The target is a bacterial BolA family transcriptional regulator.

Target sequence: MTTAERIETILKERLHPAHLELRDESDRHKGHPGAASGGGHFNIFIVSAAFEGRSVLEQHRMVNEALRDLFGPDIHALALKTVPLSQWSSHSDAGPR

Starting nanobody (VHH), numbered sequentially along the chain: QVQLAESGGGLVQPGGSLRLSCSASGGSLFLYDVGWYRQAPGKQRELVASIDRFPDGRTNYADSVKGRFTISRDNVEKRVYLEMNNLKPEDTAVYYCNAKQLRRDYWGQGTQVTVSS

In silico complex, binder last:
């Protein structure tokens, strides 16, 4: 199981996202000391009802806590865009109503 | 339902600069992949620059505008800009803002940019 797959599994279990996108940017960071240690760089776009009523800092903390056991050997750096579900626009498969 | 509005077009001399702005009503550009396209008369619409919705905001540019144009996103003002420098007559076109998310693809009405002495 890749680090990306492990991240997705953990976030789905802990935060129940309505939408989750993950980009592995580790190859763009080759040659950094962190890359030599094996940790990767990941960008995450995540929408969850769990973020409602929380500051962006608290939302990021929730993600970091969910993934905390992966930091070091698996994750060197993590960039986050967290979105409360109420801010996620419905794409108009809903029709005219 | 998202509606896009472009502004900042106009007439400028060769070598001049313009800054285009795209805003949305009924939604936030923060959640979208955003692109600037252009179409000159009798030509196909072409991508000029794009910025994705990920935290790093990965950008792409057409070869013809690299080094002269810069796309950027202001997440506080919820706008996307196209800064156009060293404009040339071949940059003359209607410029369109486009926002994409999953199954949806929104376009603005366009803003005219004319580069002429």
């Amino acid at each position: 199981m890749t680090t990306a797959e492990r991240i997705e599994t953990i976030l789905k279990e802990r935060l129940h996202p309505a939408h989750l996108e993950l980009r592995d940017e580790s190859d763009r960071h080759k040659g950094h000391p962190g890359a030599a240690s094996g940790g990767g760089h990941f960008n995450i776009f995540i929408v969850s009802a769990a973020f409602e009523g929380r500051s962006v800092l608290e939302q990021h903390r929730m993600v970091n806590e969910a993934l905390r056991d992966l930091f070091g050997p698996d994750i060197h750096a993590l960039a986050l865009k967290t979105v409360p579900l109420s801010q996620w626009s419905s794409h108009s498969d809903a029709g005219p109503r | 339902q998202v509606q896009l509005a472009e502004s900042g077009g106009g007439l400028v001399q060769p070598g001049g600069s313009l800054r285009l702005s795209c805003s949305a009503s009924g939604g936030s550009l923060f959640l979208y992949d955003v692109g600037w396209y252009r179409q000159a008369p009798g030509k196909q619409r072409e991508l000029v620059a794009s910025i994705d919705r990920f935290p790093d905001g990965r950008t792409n540019y057409a070869d013809s505008v690299k080094g002269r144009f810069t796309i950027s996103r202001d997440n506080v003002e919820k706008r996307v800009y196209l800064e156009m420098n060293n404009l040339k007559p071949e940059d003359t076109a209607v410029y369109y803002c486009n926002a994409k998310q999953l199954r949806r693809d929104y376009w603005g009405q366009g803003t005219q940019v004319t580069v002429s002495s």

All structures and mutation effects here are computed predictions, not measurements.

## Trial 1: D56E

D56E is predicted to improve target engagement relative to the starting design. This CDR2 position keeps its backbone hydrogen bond to the target's N43, but its packing shifts from N43 to A79. Glutamate retains the charge and reaches farther, which may suit this spot. The variant becomes the reference, the design that is next mutated and used for comparison.

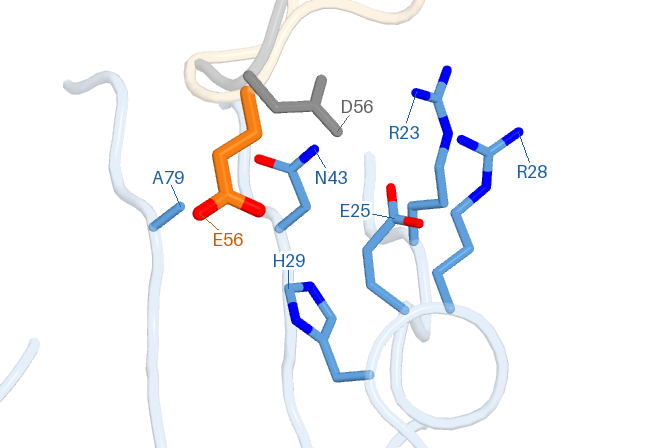
D56E near N43, A79 and H29, with the old side chain gray, the new one orange and target residues blue. Only one of the repeated predictions is pictured each time, with dashes for its possible hydrogen bonds; some don't hold up in repeat predictions, and the text doesn't count them.

## Trial 2: R58T

R58T, in CDR2, strongly disfavors binding in the model. The arginine forms a salt bridge with the target's E25 and packs against R23 and R28, whereas threonine only grazes R23. The bridge and packing apparently outweigh the cost of placing like charges together. R58 stays.

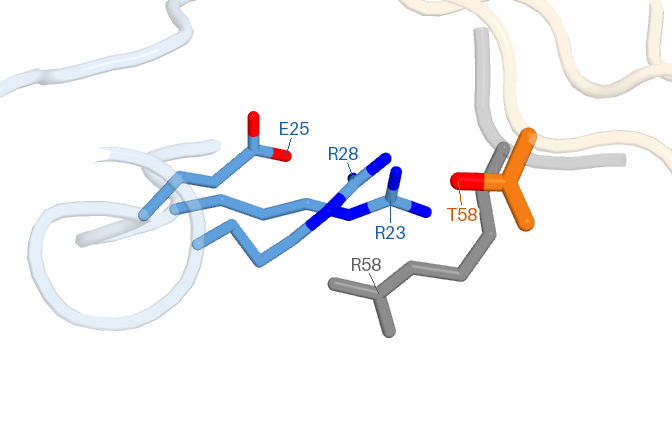
R58T with target residues R23, E25 and R28.

## Trial 3: F54Q

With F54Q, the binder's predicted hold is much looser. In CDR2, F54 lies against the target's E21, L22, R23 and N43; with glutamine, the binder cannot be placed reliably. Even polar and charged residues offer nonpolar carbons to pack on, and a flat ring probably covers them better than a flexible amide. F54 is retained.

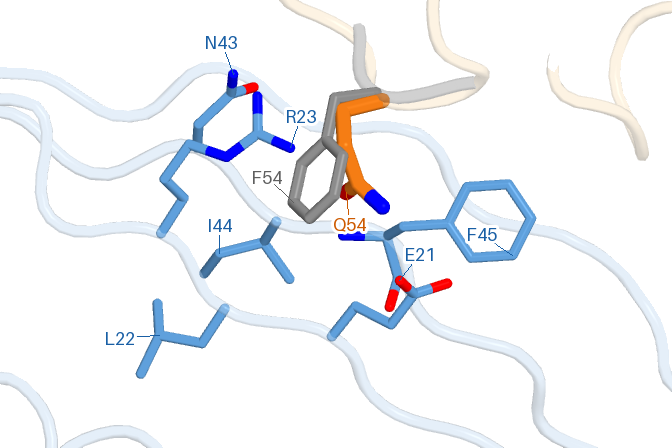
F54Q laid onto the earlier design's pose, with target residues including E21, L22, R23 and N43.

## Trial 4: G26A and F30L

In the G26A/F30L variant, modelled binding is about as strong as in the reference. Both sites lie in CDR1. Position 26 loses a glancing contact with the target's H91, and position 30 stops packing on K81 but keeps its backbone hydrogen bond there. The binder's Q101 gains a hydrogen bond to target S89. The F30 ring seems dispensable, though losses and gains could be cancelling. Neither mutation is kept.

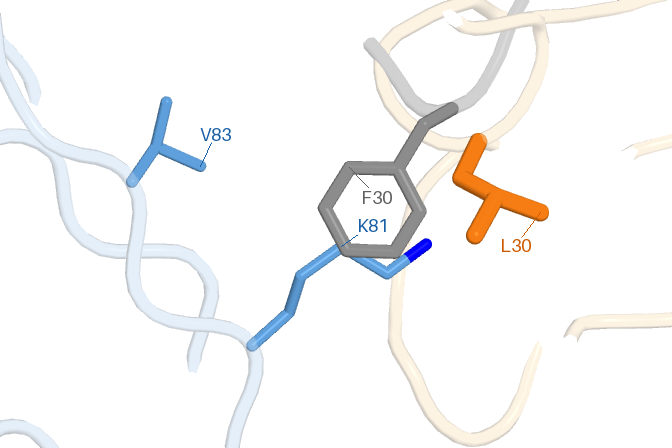
F30L beside target residues K81 and V83.

## Trial 5: F30I and E56D

Together, F30I and E56D are predicted to be detrimental to binding. Isoleucine, like leucine, keeps only the backbone hydrogen bond to the target's K81. Aspartate trades packing on target A79 for packing and an additional hydrogen bond at N43, while the binder's R104 stops packing on target S92. The decline fits the earlier preference for E56, but F30I may contribute. Both are discarded.

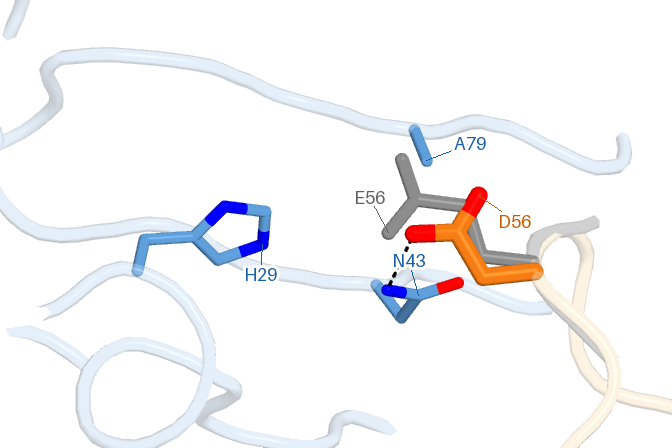
E56D with target residues H29, N43 and A79.

## Trial 6: S28L and F30H

Combining S28L and F30H improves predicted engagement over the reference. In CDR1, serine only skims the target's H91, while the larger leucine packs against it, as the binder's V2 now does too. H30 preserves the backbone hydrogen bond to target K81 without phenylalanine's packing. Better coverage of H91 is a plausible cause, but the mutations' effects cannot be separated. Both enter the reference.

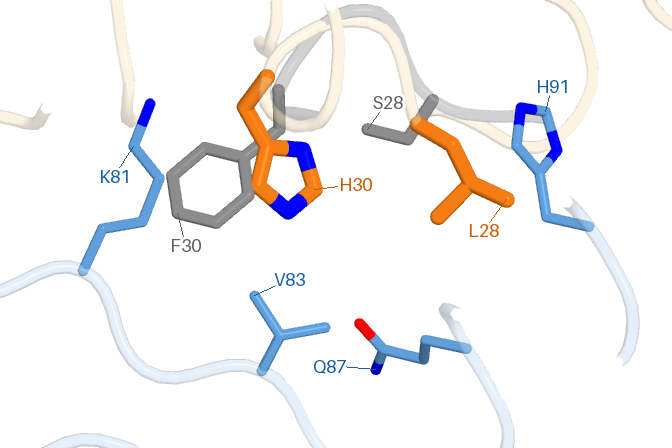
S28L and F30H near target residues K81, V83, Q87 and H91.

## Trial 7: L31Q and D52S

L31Q with D52S is expected to strongly disfavor binding. In the reference, L31 of CDR1 packs on the target's V83 and Q87, and D52 of CDR2 forms a salt bridge with R23. The variant has no dependable binding position. Making a hydrophobic contact polar and removing a paired charge could each do harm. Neither is carried forward.

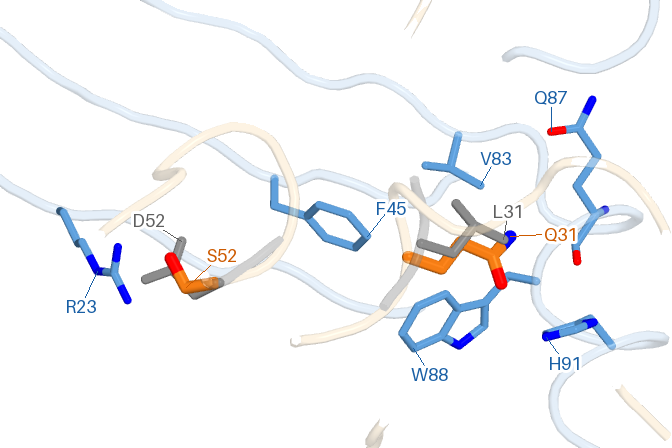
L31Q and D52S laid onto the earlier design's pose, with target residues including R23, V83 and Q87.

## Trial 8: Y106F

Y106F leaves the computed hold neither appreciably tighter nor looser. Neither ring makes consistent contact with the target from this CDR3 position, so removing the hydroxyl probably costs the interface nothing. The reference keeps Y106.

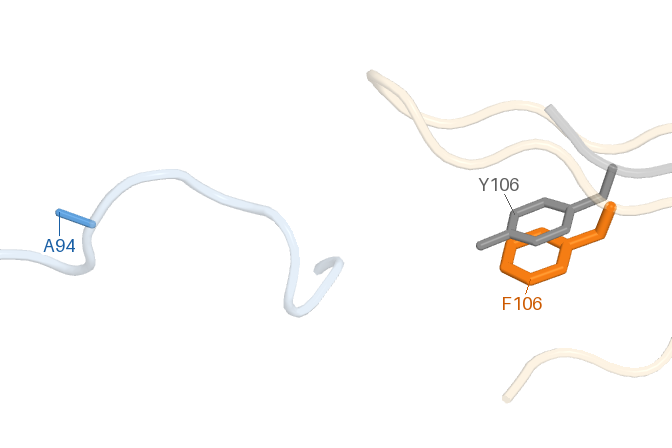
Y106F shown with target residue A94.

## Trial 9: P55E

In the P55E variant, predicted binding is weaker than in the reference. The CDR2 proline nestles against the target's N43, I44, A79, L80 and K81; glutamate packs only on K81. Neighboring binder residues shift too: F54 exchanges target L22 for I44, E56 comes near the like-charged target E25, and R58 loses its salt bridge to E25. Proline likely both fills this site and holds the loop in shape, and it stays.

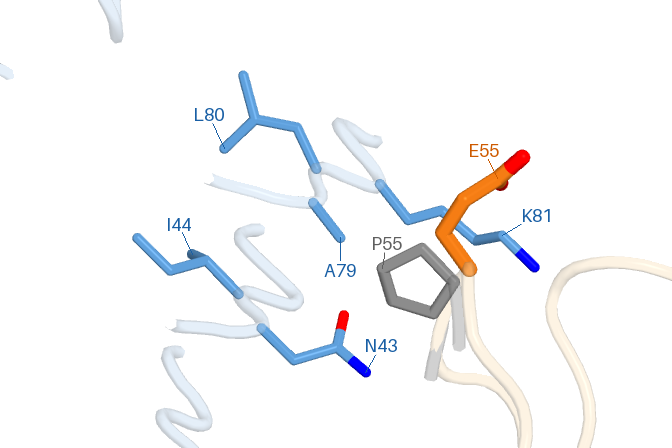
P55E among target residues N43, I44, A79, L80 and K81.

## Trial 10: R53V

Applied to this binder, R53V is predicted to be highly detrimental. From CDR2, R53 forms a salt bridge with the target's E21, packs on F45 and makes a backbone hydrogen bond to K81. The valine variant yields no trustworthy arrangement, presumably because a short, neutral side chain supplies neither the reach nor the charge. R53 remains.

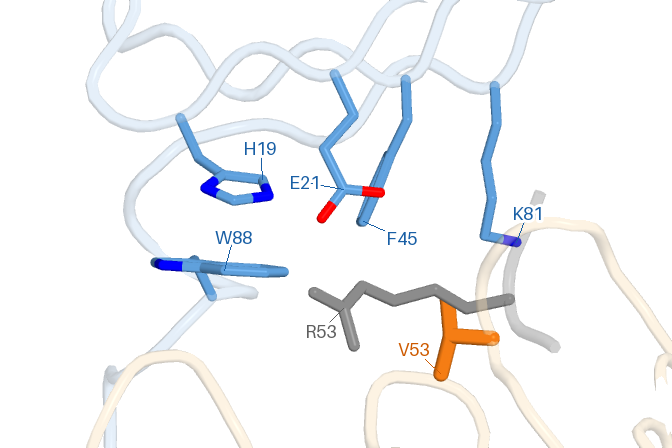
R53V with target residues including E21, F45 and K81.

## Trial 11: L31V

L31V improves modelled engagement relative to the reference. Leucine packs on the target's V83 and Q87, while valine packs on V83 and F45. Next door, the binder's H30 gains a hydrogen bond to Q87. The smaller side chain may settle better onto the hydrophobic F45/V83 patch while freeing Q87 for a polar partner. V31 joins the reference.

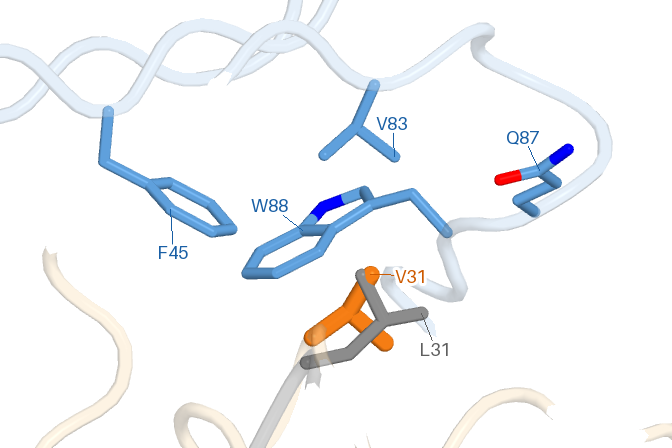
L31V near target residues F45, V83, Q87 and W88.

## Trial 12: V31Y and F54Y

The pair V31Y and F54Y strongly disfavors predicted binding. Y31 packs on the target's V83 and Q87 but leaves F45, and the binder's H30 swaps its hydrogen bond to Q87 for packing on K81. Y54 adds hydrogen bonds to target E21 and the L22 backbone, yet loses packing on I44 and F45. The new polar contacts seem not to repay the lost hydrophobic ones, though either tyrosine could be responsible. Both are dropped.

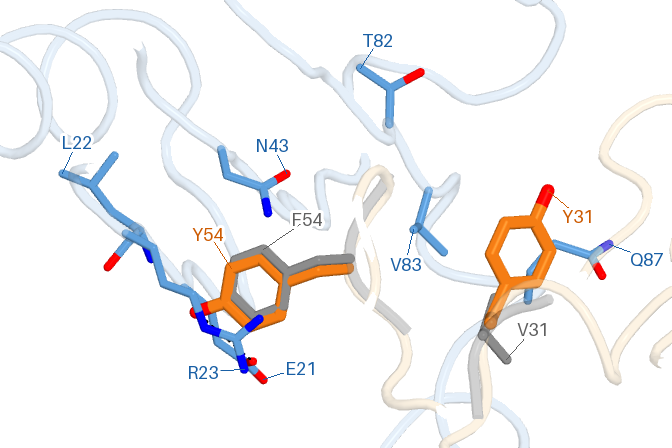
V31Y and F54Y with target residues including E21, L22, V83 and Q87.

## Trial 13: F54P and D105S

With F54P and D105S, the expected hold is far looser. F54 spans the target's E21, L22, R23, N43, I44 and F45, whereas D105 in CDR3 has no persistent contact. The variant's placement is uncertain. Losing the aromatic ring is the likelier cause, given F54Q, although this pair does not isolate it. The reference is unchanged.

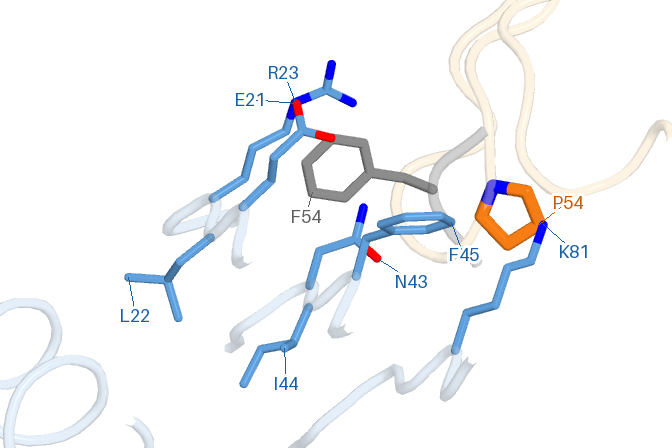
F54P laid onto the earlier design's pose, with target residues including E21, R23, N43 and F45.

## Trial 14: R104K

In the R104K variant, computed binding is about as strong as in the reference. The CDR3 arginine hydrogen-bonds to the target's S89 and packs on H91; lysine packs on S89 and forms a salt bridge with D93. This target loop appears to accommodate either long, positive side chain. R104 is kept.

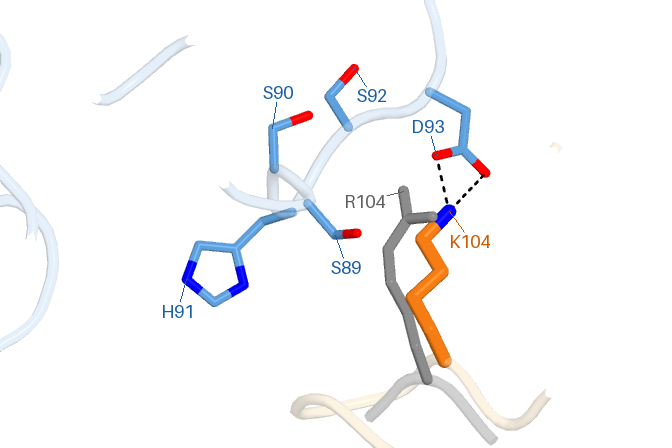
R104K beside target residues including S89, H91 and D93.

## Trial 15: Q101Y

Q101Y is predicted to be detrimental to binding. Glutamine in CDR3 packs on the target's W88, and tyrosine keeps that contact while also reaching S92. The contacts alone do not explain the decline. Q101 stays.

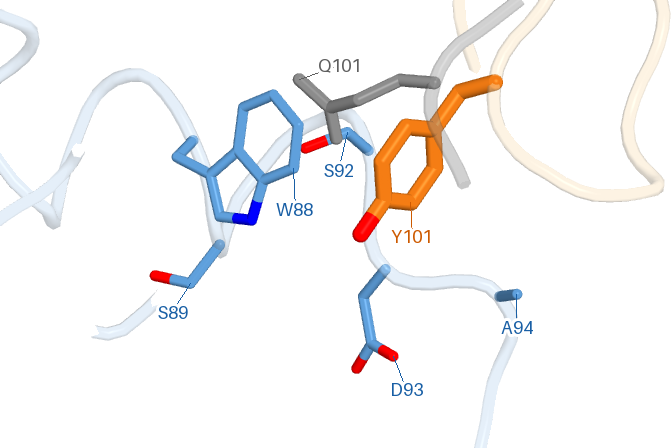
Q101Y near target residues including W88 and S92.

## Trial 16: D52N

D52N sharply reduces predicted engagement relative to the reference. Asparagine is almost the same shape as aspartate but lacks the charge for a salt bridge with the target's R23, and no reliable complex emerges. This points to the charge itself as important, and suggests that D52S could have been enough to cause the drop in trial 7. D52 is retained.

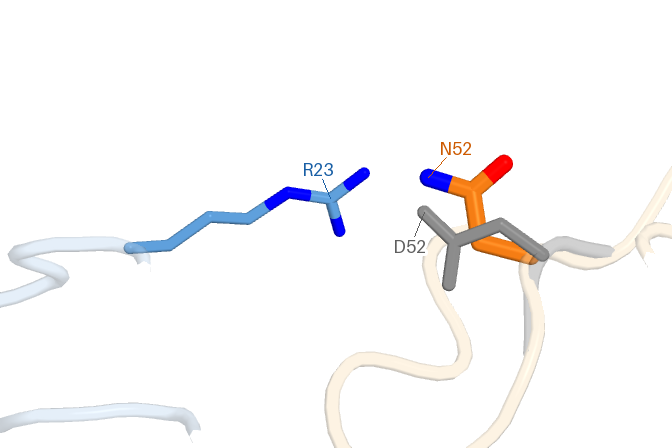
D52N laid onto the earlier design's pose, beside target residue R23.

## The final design

The best design overall is the reference from trial 11, carrying S28L, F30H, L31V and D56E. It is predicted to bind far better than the starting nanobody, and its interface is modelled with confidence. In this complex, the binder's L28 packs on target Q87, and E56 also hydrogen-bonds to target H29.

Final sequence: QVQLAESGGGLVQPGGSLRLSCSASGGLLHVYDVGWYRQAPGKQRELVASIDRFPEGRTNYADSVKGRFTISRDNVEKRVYLEMNNLKPEDTAVYYCNAKQLRRDYWGQGTQVTVSS

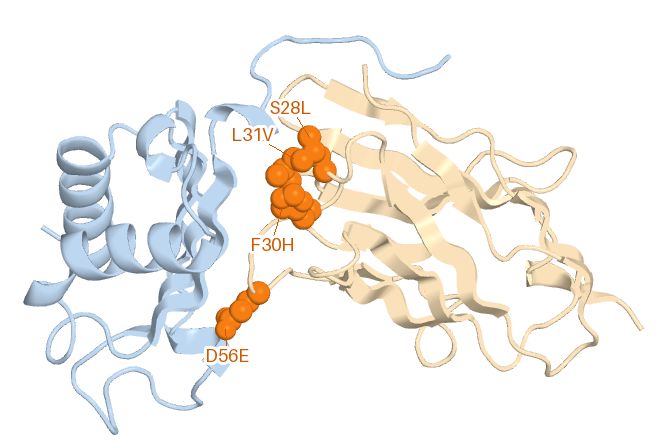
The final complex, with the target pale blue, the binder pale orange and side chains that differ from the start as orange spheres.

## What this target wants from a binder

The predictions favor an interface carried by CDR2. Its charges should complement the target's: D52 opposite R23, R53 opposite E21, and R58 opposite E25. Phenylalanine at binder position 54 covers the target strands around E21 and F45, proline at 55 fits beside N43 and L80, and glutamate at 56 reaches A79.

In CDR1, they favor a small hydrophobic residue at 31 against the target's F45 and V83. L28 and H30 are favored as a pair, and every residue tried at 30 keeps the backbone hydrogen bond to target K81. In CDR3, glutamine is preferred to tyrosine at 101, while 104 accepts arginine or lysine and 106 accepts tyrosine or phenylalanine.

The changes to avoid, by these predictions, are removing the charges at binder positions 52, 53 or 58 and replacing F54 or P55. A bulkier side chain or an extra hydrogen bond is no guarantee of better predicted binding, especially when hydrophobic packing is given up in exchange.